The leucine that ends the chain of UPF0122 protein ETP43_08735, from Clostridia, lay against tryptophan, lysine, valine and arginine side chains of a 63-residue minibinder. Around it, the target's helices offered a long, mostly nonpolar surface to the binder's two helices. All structures and binding effects described here came from computation, not measurement.

Target (possibly one domain of the protein): MDRLARQALLYDFYGELLTEHQRNIYEDVVLNDYSLSEVAQDQGISRQGVHDLVKRSTRILEEYEEKLHLVEKFVAVREKVHEIHGLTQHYEEKNLNQVMSRIETLSHSILEEL

Starting binder: PPPPLTPEGILARWENLKRKVRSKVFEVLELLKEGFKEEQKREIIEIIEEIGEIIEEIIRLLQ

This is the structural model for those sequences.
Amino acid sequence: MDRLARQALLYDFYGELLTEHQRNIYEDVVLNDYSLSEVAQDQGISRQGVHDLVKRSTRILEEYEEKLHLVEKFVAVREKVHEIHGLTQHYEEKNLNQVMSRIETLSHSILEEL
Amino acid sequence: PPPPLTPEGILARWENLKRKVRSKVFEVLELLKEGFKEEQKREIIEIIEEIGEIIEEIIRLLQ
């Protein structure tokens, strides 16, 4: 999975657990690609301080994911739903039984993931 | 009252998604038992698109 996409999902799921200060700086640096110098000047702290705060915030988000695995589960379910959708849109009639079996397998996998 | 700093809101959102998605997945499995003729195929497609909308709603609200 793309690193930026993963960082966005971690923030989407766990960002409410950061302080407002951590969220603002994380959003600016990680999601909106502001420079560390710009954020440091805006927040009145050193460039190293911004870097360390982003690093600590990232570790907090990752630690929650290590315990809860919500991003992992979400991605797995989304991928399986996407595959089922593709099967229903782009199958050949001669393979219909194989398509039905695959949809059933993916459906059970979604239930196991949830 | 100040907003909670705990993960209850996150887990509640996840539980709501889980309940909605699981219910619709069970519908797909029941339709597959009846076969995969045009009527069942159309219903399965609609259910899968509804699941996709539930999933994208969560992403959209968070983005």
């Amino acid at each position: 999975m793309d690193r930026l996409a993963r960082q966005a999902l971690l923030y989407d799921f766990y960002g409410e657990l950061l302080t407002e200060h951590q969220r603002n700086i994380y959003e600016d640096v990680v999601l909106n690609d502001y420079s560390l110098s710009e954020v440091a000047q805006d927040q009145g702290i050193s460039r190293q301080g911004v870097h360390d705060l982003v690093k600590r915030s990232t570790r907090i988000l990752e630690e929650y994911e290590e315990k809860l695995h919500l991003v992992e589960k979400f991605v797995a379910v989304r991928e399986k739903v996407h595959e089922i959708h593709g099967l229903t849109q782009h199958y050949e009639e001669k393979n219909l039984n194989q398509v039905m079996s695959r949809i059933e397998t993916l459906s059970h996998s979604i239930l196991e993931e949830l | 009252p100040p907003p909670p700093l705990t993960p209850e809101g996150i887990l509640a959102r996840w539980e709501n998604l889980k309940r909605k998605v699981r219910s619709k997945v069970f519908e797909v499995l029941e339709l597959l038992k009846e076969g995969f003729k045009e009527e069942q195929k159309r219903e399965i497609i609609e259910i899968i698109e509804e699941i996709g909308e539930i999933i994208e709603e969560i992403i959209r609200l968070l983005q």

Each candidate added mutations to the baseline, the best binder up to that point, and they were carried forward only if it became the new baseline.

Candidate 1 combined Arg22Val and Leu32Phe, and the modelled interaction got much weaker. In the binder's first helix, Arg22 had hydrogen-bonded to the backbone of target Leu111, and Leu32 had rested against target Ile103 and Glu104. Valine cannot make that bond and phenylalanine needs more room, but with no reliable placement of the binder, both explanations remained guesses.

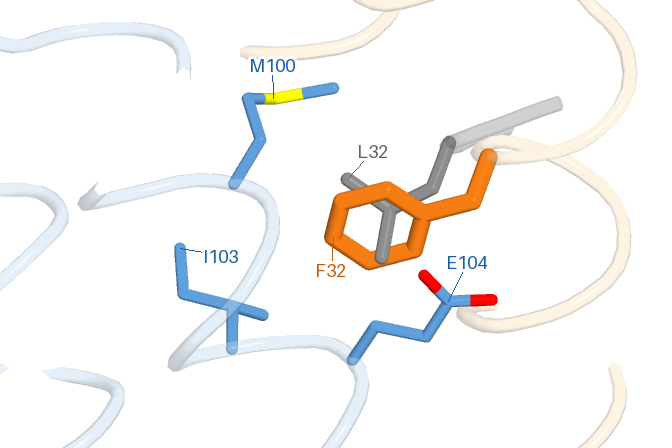
Leu32Phe beside target Met100, Ile103 and Glu104, with the old side chain gray, the new one orange and the target's residues blue. These views use one predicted model apiece and draw its polar contacts as dashes; the text follows the consensus of the predictions, so the two can differ.

With Lys18Ile, Leu29Gln, Ile51Leu and Gly52Ile, candidate 2 had a weaker modelled interaction. Binder Leu29 had spanned target Glu104, Ser107 and His108, whereas the polar glutamine kept only Ser107. The new Ile52 reached target His85, but binder Trp14 lost target Lys73, Phe74 and Leu114, and the losses probably outweighed the gains.

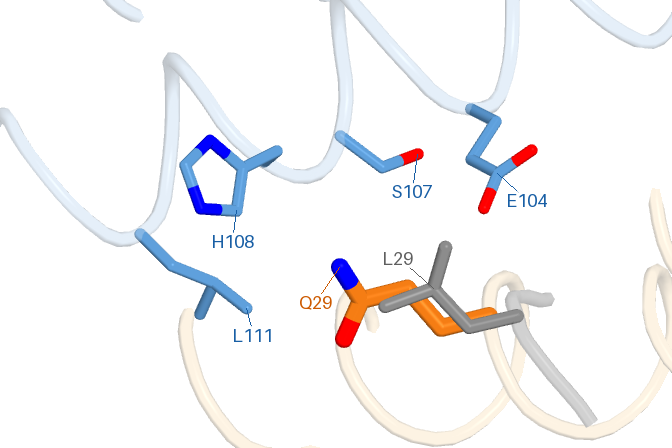
Leu29Gln with target Glu104, Ser107, His108 and Leu111.

Lys18His and Ile45Met made the modelled interaction far weaker in candidate 3. The lysine had lain against target Leu114, and the isoleucine, in the binder's second helix, against target Thr88. The new complex was too uncertain to show which mutation mattered.

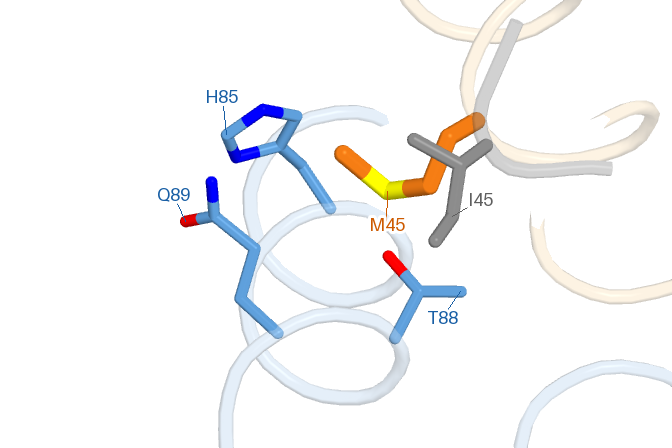
Ile45Met near target His85, Thr88 and Gln89.

Candidate 4 carried Ile48Leu and Ile59Leu, which greatly weakened the modelled interaction. Binder Leu48 still met target Ile84 and His85, while Leu59 kept target Phe74 and added Leu9. Binder Pro7 lost target Leu17, but the contacts did not explain so large a drop.

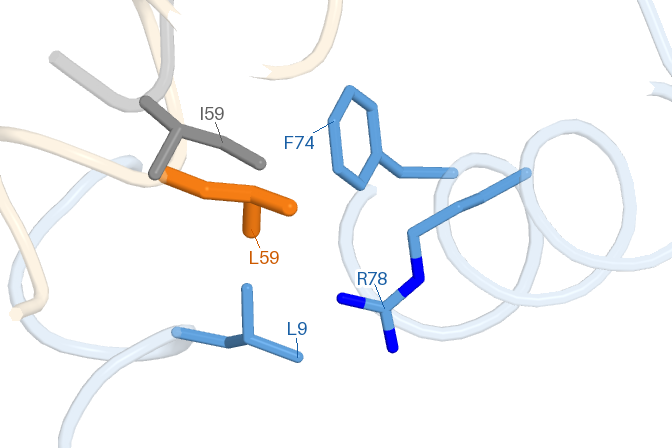
Ile59Leu among target Leu9, Phe74 and Arg78.

In candidate 5, Lys18Met, Leu32Met, Phe36Val and Ile44Val gave a weaker modelled interaction. Phe36, in the loop between the binder's helices, had covered target Tyr91, Leu96, Met100 and Ile103, whereas the small valine reached only Met100. That shrunken nonpolar contact may have contributed, as may the loss of binder Arg22's hydrogen bond to target Leu111.

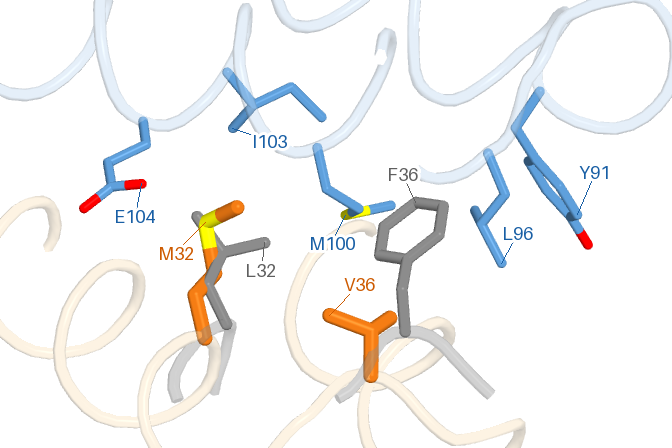
Phe36Val and Leu32Met with target Tyr91, Leu96, Met100, Ile103 and Glu104.

Candidate 6 introduced Pro1Ser and Lys18Arg, and the modelled interaction got stronger, making it the new baseline. Binder position 1 had no lasting target contact before or after. Arg18 kept the lysine's contact with target Leu114 and added a hydrogen bond to its backbone. Arginine's guanidinium group suits the oxygens exposed at a chain's end, so this mutation was the likelier contributor, although it was not tested alone.

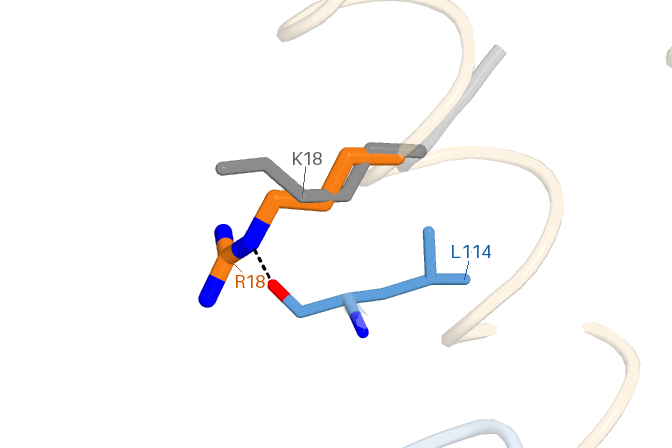
Lys18Arg next to target Leu114.

Pro7Ile, Ile10Glu, Arg13His and Arg22Met left candidate 7 with a much weaker modelled interaction and no dependable binding arrangement. Binder Ile10 had sat on target Tyr14 and Leu17, a poor setting for a charge, and Arg13 had formed a salt bridge with target Glu16, which a mostly neutral histidine would struggle to keep. Methionine also could not replace Arg22's hydrogen bond. Any of these may have mattered.

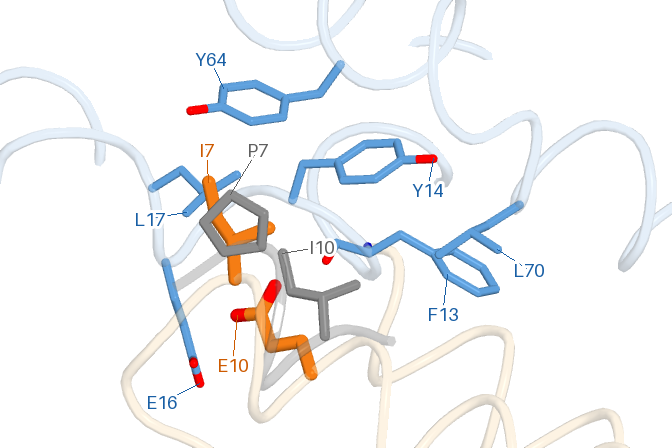
Ile10Glu and Pro7Ile, overlaid on the earlier design's pose, with target Tyr14, Glu16, Leu17 and Tyr64.

For candidate 8, with Pro7Trp, Arg18Leu, Glu56Gln and Gln63Phe, the modelled interaction was far weaker. The binder could not be placed with confidence. The mutations removed the side chains that had hydrogen-bonded to target Leu114 and Asp12, and put a bulky ring where a compact proline had met target Tyr64, so lost bonds and crowding were both plausible causes.

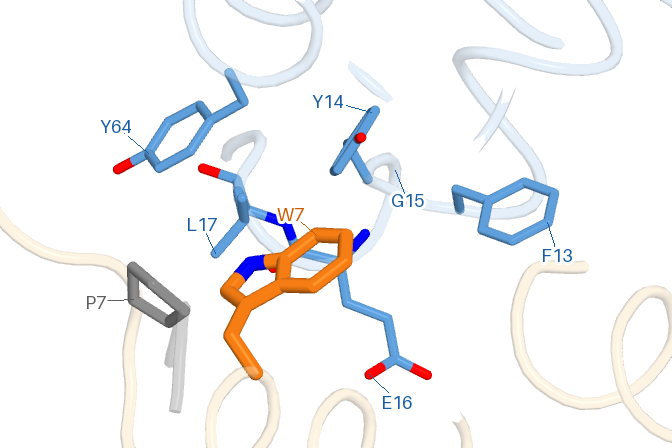
Pro7Trp, overlaid on the earlier design's pose, with target Tyr14, Leu17 and Tyr64.

Candidate 9 paired Arg13Lys with Leu62Tyr; the modelled interaction stayed about the same, and the baseline was retained. Lysine preserved the salt bridge to target Glu16, suggesting that either positive side chain could serve. The tyrosine kept target Asp12 and exchanged target Phe13 for Leu31.

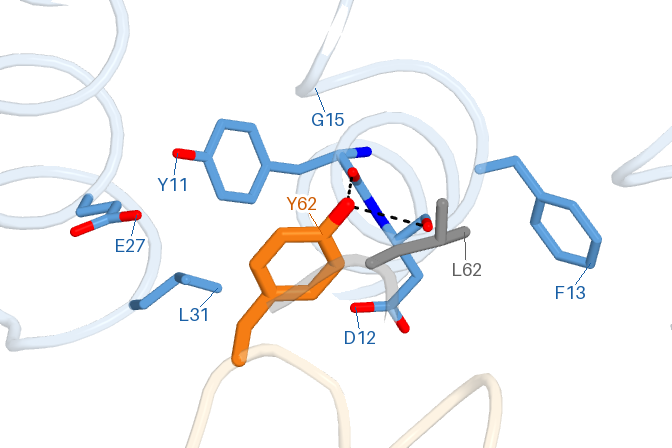
Leu62Tyr with target Asp12, Phe13 and Leu31, the old binder overlaid on the new pose.

Phe36Ile and Glu38Asn sharply weakened the modelled interaction of candidate 10. Binder Phe36 had nestled against target Leu96, Met100 and Ile103, while Glu38 had only grazed target Tyr91. Isoleucine, like the earlier valine, branches close to the backbone and may have fitted this patch poorly, though no trustworthy complex emerged to check.

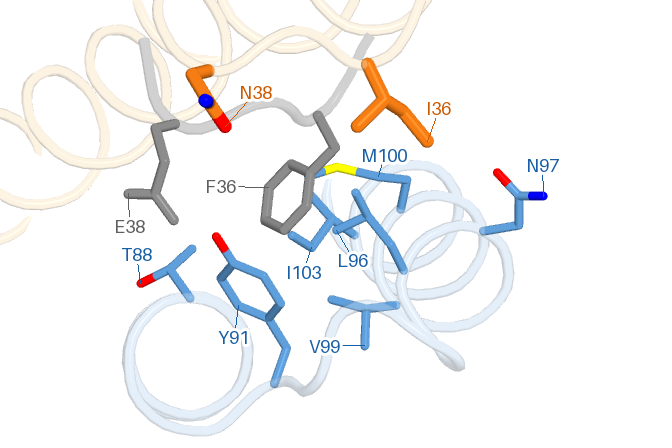
Phe36Ile and Glu38Asn near target Tyr91, Leu96, Met100 and Ile103.

Ile10Leu and Val21Ile, in candidate 11, left the modelled interaction essentially unchanged and were not kept. Binder Leu10 still covered target Tyr14 and Leu17. Ile21 held target Leu114 and added Phe74, while binder Trp14 lost target Lys73. Both mutated positions appeared to tolerate a similar aliphatic side chain.

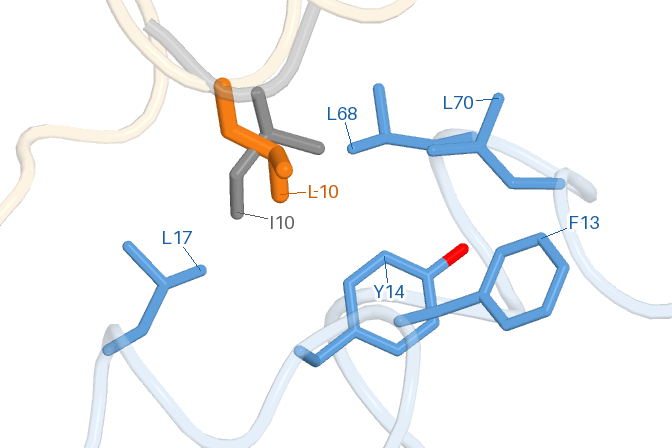
Ile10Leu among target Phe13, Tyr14, Leu17, Leu68 and Leu70.

Candidate 12 brought Leu5His and Leu29His, and the modelled interaction got weaker. Binder His5 hydrogen-bonded to target Glu16, which the leucine had simply touched, but His29 lost target Glu104. Glutamine at position 29 had lost that contact too, hinting that leucine fitted this stretch of helix better despite its polar neighbours.

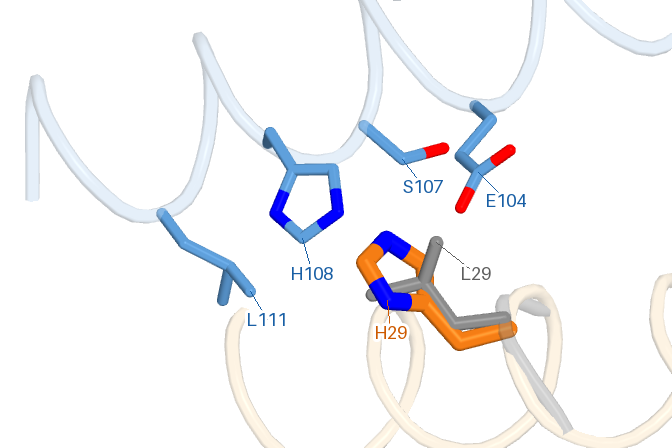
Leu29His facing target Glu104, Ser107 and His108.

With Leu32Phe and Ile48Ser, the modelled interaction of candidate 13 became much weaker, and the binder's position was uncertain. A small polar serine would probably leave bare the surface that binder Ile48 had covered on target Ile84 and His85. Phenylalanine may again have been too bulky beside target Ile103 and Glu104.

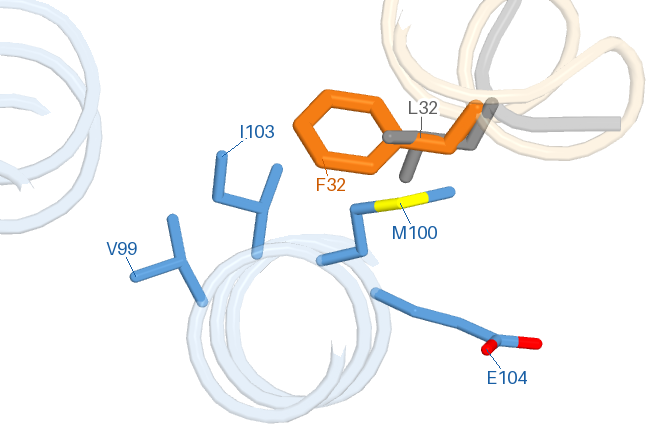
Leu32Phe, overlaid on the earlier design's pose, with target Met100, Ile103 and Glu104.

Candidate 14 combined Leu29Gly, Leu32Ile, Ile45Val and Ile48Phe for a far weaker modelled interaction. No credible complex was obtained. Glycine removed the side chain facing target Glu104, Ser107 and His108 and tends to loosen helices, while phenylalanine may have crowded target Ile84 and His85, but the effects could not be separated.

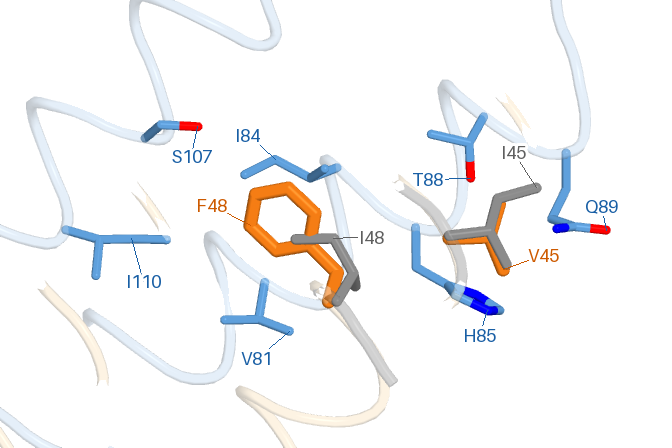
Ile48Phe and Ile45Val with target Val81, Ile84, His85 and Thr88.

Leu5Lys and Leu32Tyr made the modelled interaction much weaker in candidate 15. Binder Lys5 gave up target Glu16 and only brushed Leu17. Tyr32 reached target Met100 and hydrogen-bonded to Glu104 but lost Ile103, so a new polar bond may have been poor compensation for nonpolar packing.

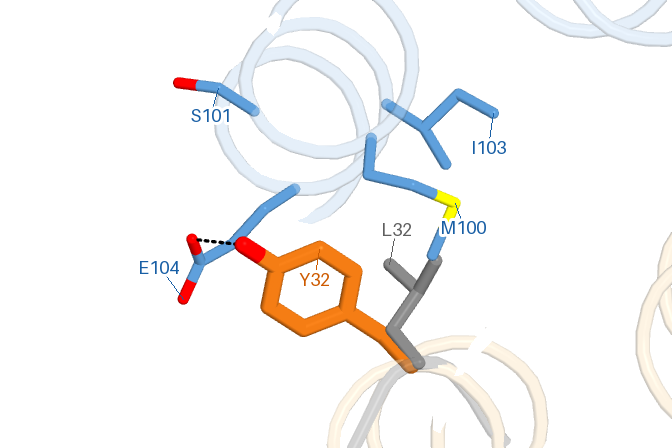
Leu32Tyr beside target Met100, Ile103 and Glu104.

Candidate 16, with Lys41Arg and Ile55Glu, had a stronger modelled interaction and became the baseline. Where the lysine had only touched target Tyr91, arginine also hydrogen-bonded to it and to the backbone of target Thr88. Binder Glu55 kept the isoleucine's contacts with target Phe74 and Arg78, and its negative charge may have suited Arg78, although no salt bridge appeared. Either mutation could have helped.

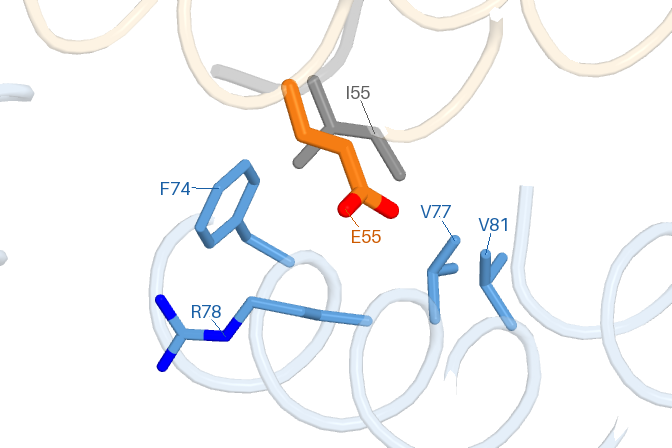
Ile55Glu with target Phe74, Val77, Arg78 and Val81.

In candidate 17, Leu5Val, Leu17Phe, Phe36Leu and Ile59Leu strengthened the modelled interaction, and all entered the baseline. Binder Val5 gained target Leu17, and binder Phe17 set a ring against target Phe74. Leu59 added target Leu9 and Phe13 to Asp12 and Phe74, while Leu36 covered less than phenylalanine had but held target Tyr91, Leu96 and Met100. The added packing probably outweighed losses such as binder Arg41's bond to Tyr91. The result also cast suspicion on Ile48Leu in candidate 4, which had shared Ile59Leu.

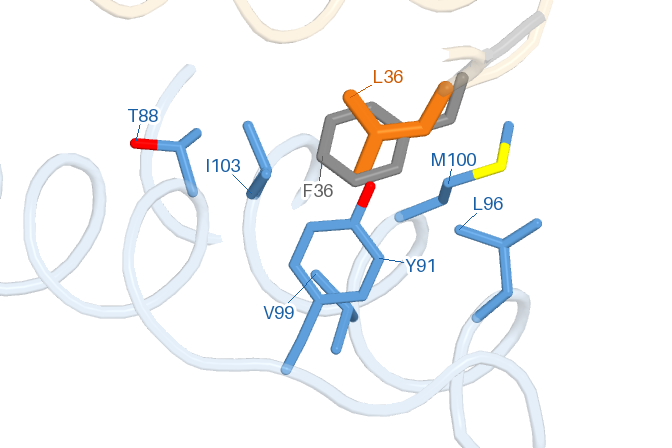
Phe36Leu among target Tyr91, Leu96, Met100 and Ile103.

Candidate 18 carried Ile10Tyr, Gly35Ala, Arg41Val and Glu55Val, and the modelled interaction got far weaker. Binder Tyr10 kept target Tyr14 but lost Glu16 and Leu17, and nearby Pro7 and Leu11 came away from target Tyr64 and Leu68, as though the ring had displaced them. Both valines found extra nonpolar contacts, but Val41 could not maintain the hydrogen bond to target Thr88.

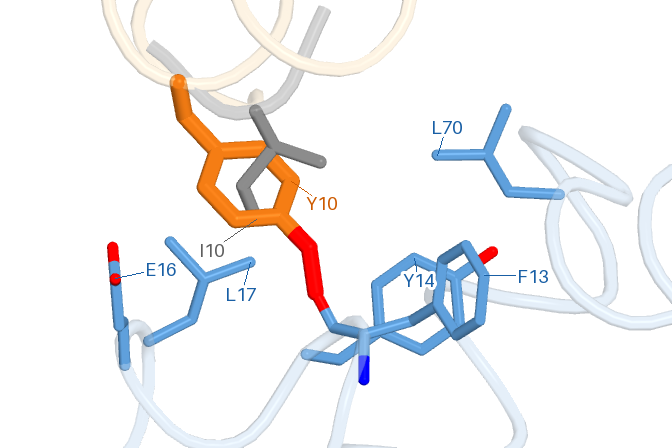
Ile10Tyr next to target Tyr14, Glu16 and Leu17.

The best design overall was candidate 17, whose modelled interaction was far stronger than the starting binder's and whose interface was predicted with confidence. It had accumulated Pro1Ser, Leu5Val, Leu17Phe, Lys18Arg, Phe36Leu, Lys41Arg, Ile55Glu and Ile59Leu.

Final binder: SPPPVTPEGILARWENFRRKVRSKVFEVLELLKEGLKEEQRREIIEIIEEIGEIEEEILRLLQ

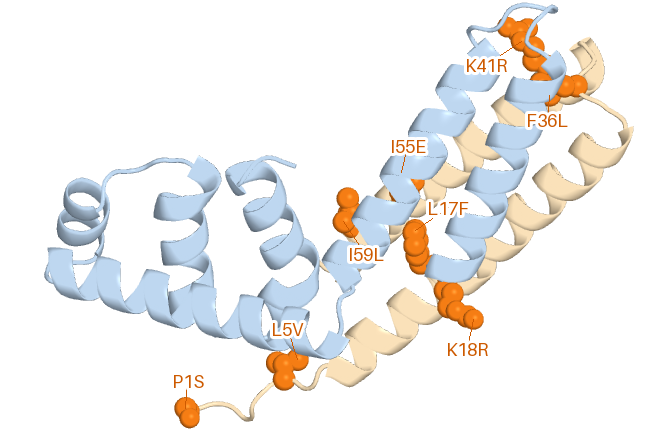
The whole final complex, with the target pale blue, the binder pale orange and the side chains that differ from the start as orange spheres.

The predictions favored a closely fitted nonpolar face across both binder helices. Around target Phe13 and Phe74, this meant aromatic Trp14 and Phe17 together with Leu59. Elsewhere it meant aliphatic side chains: isoleucine or leucine at binder position 10 for target Tyr14 and Leu17, leucines at 29 and 32 along target Ile103 to His108, leucine or phenylalanine at 36 for target Leu96 and Met100, and isoleucine at 48 for target Ile84 and His85.

They also favored polar anchors: arginines at binder positions 18, 22 and 41, bonded to the target backbone at Leu114, Leu111 and Thr88 respectively, and a positive charge at 13 for target Glu16. They disfavored designs that removed these anchors or placed aromatic rings at 10 or 32, polar residues at 29 or 48, or valine or isoleucine at 36. Because every mutation came with others, each of these preferences remained an inference.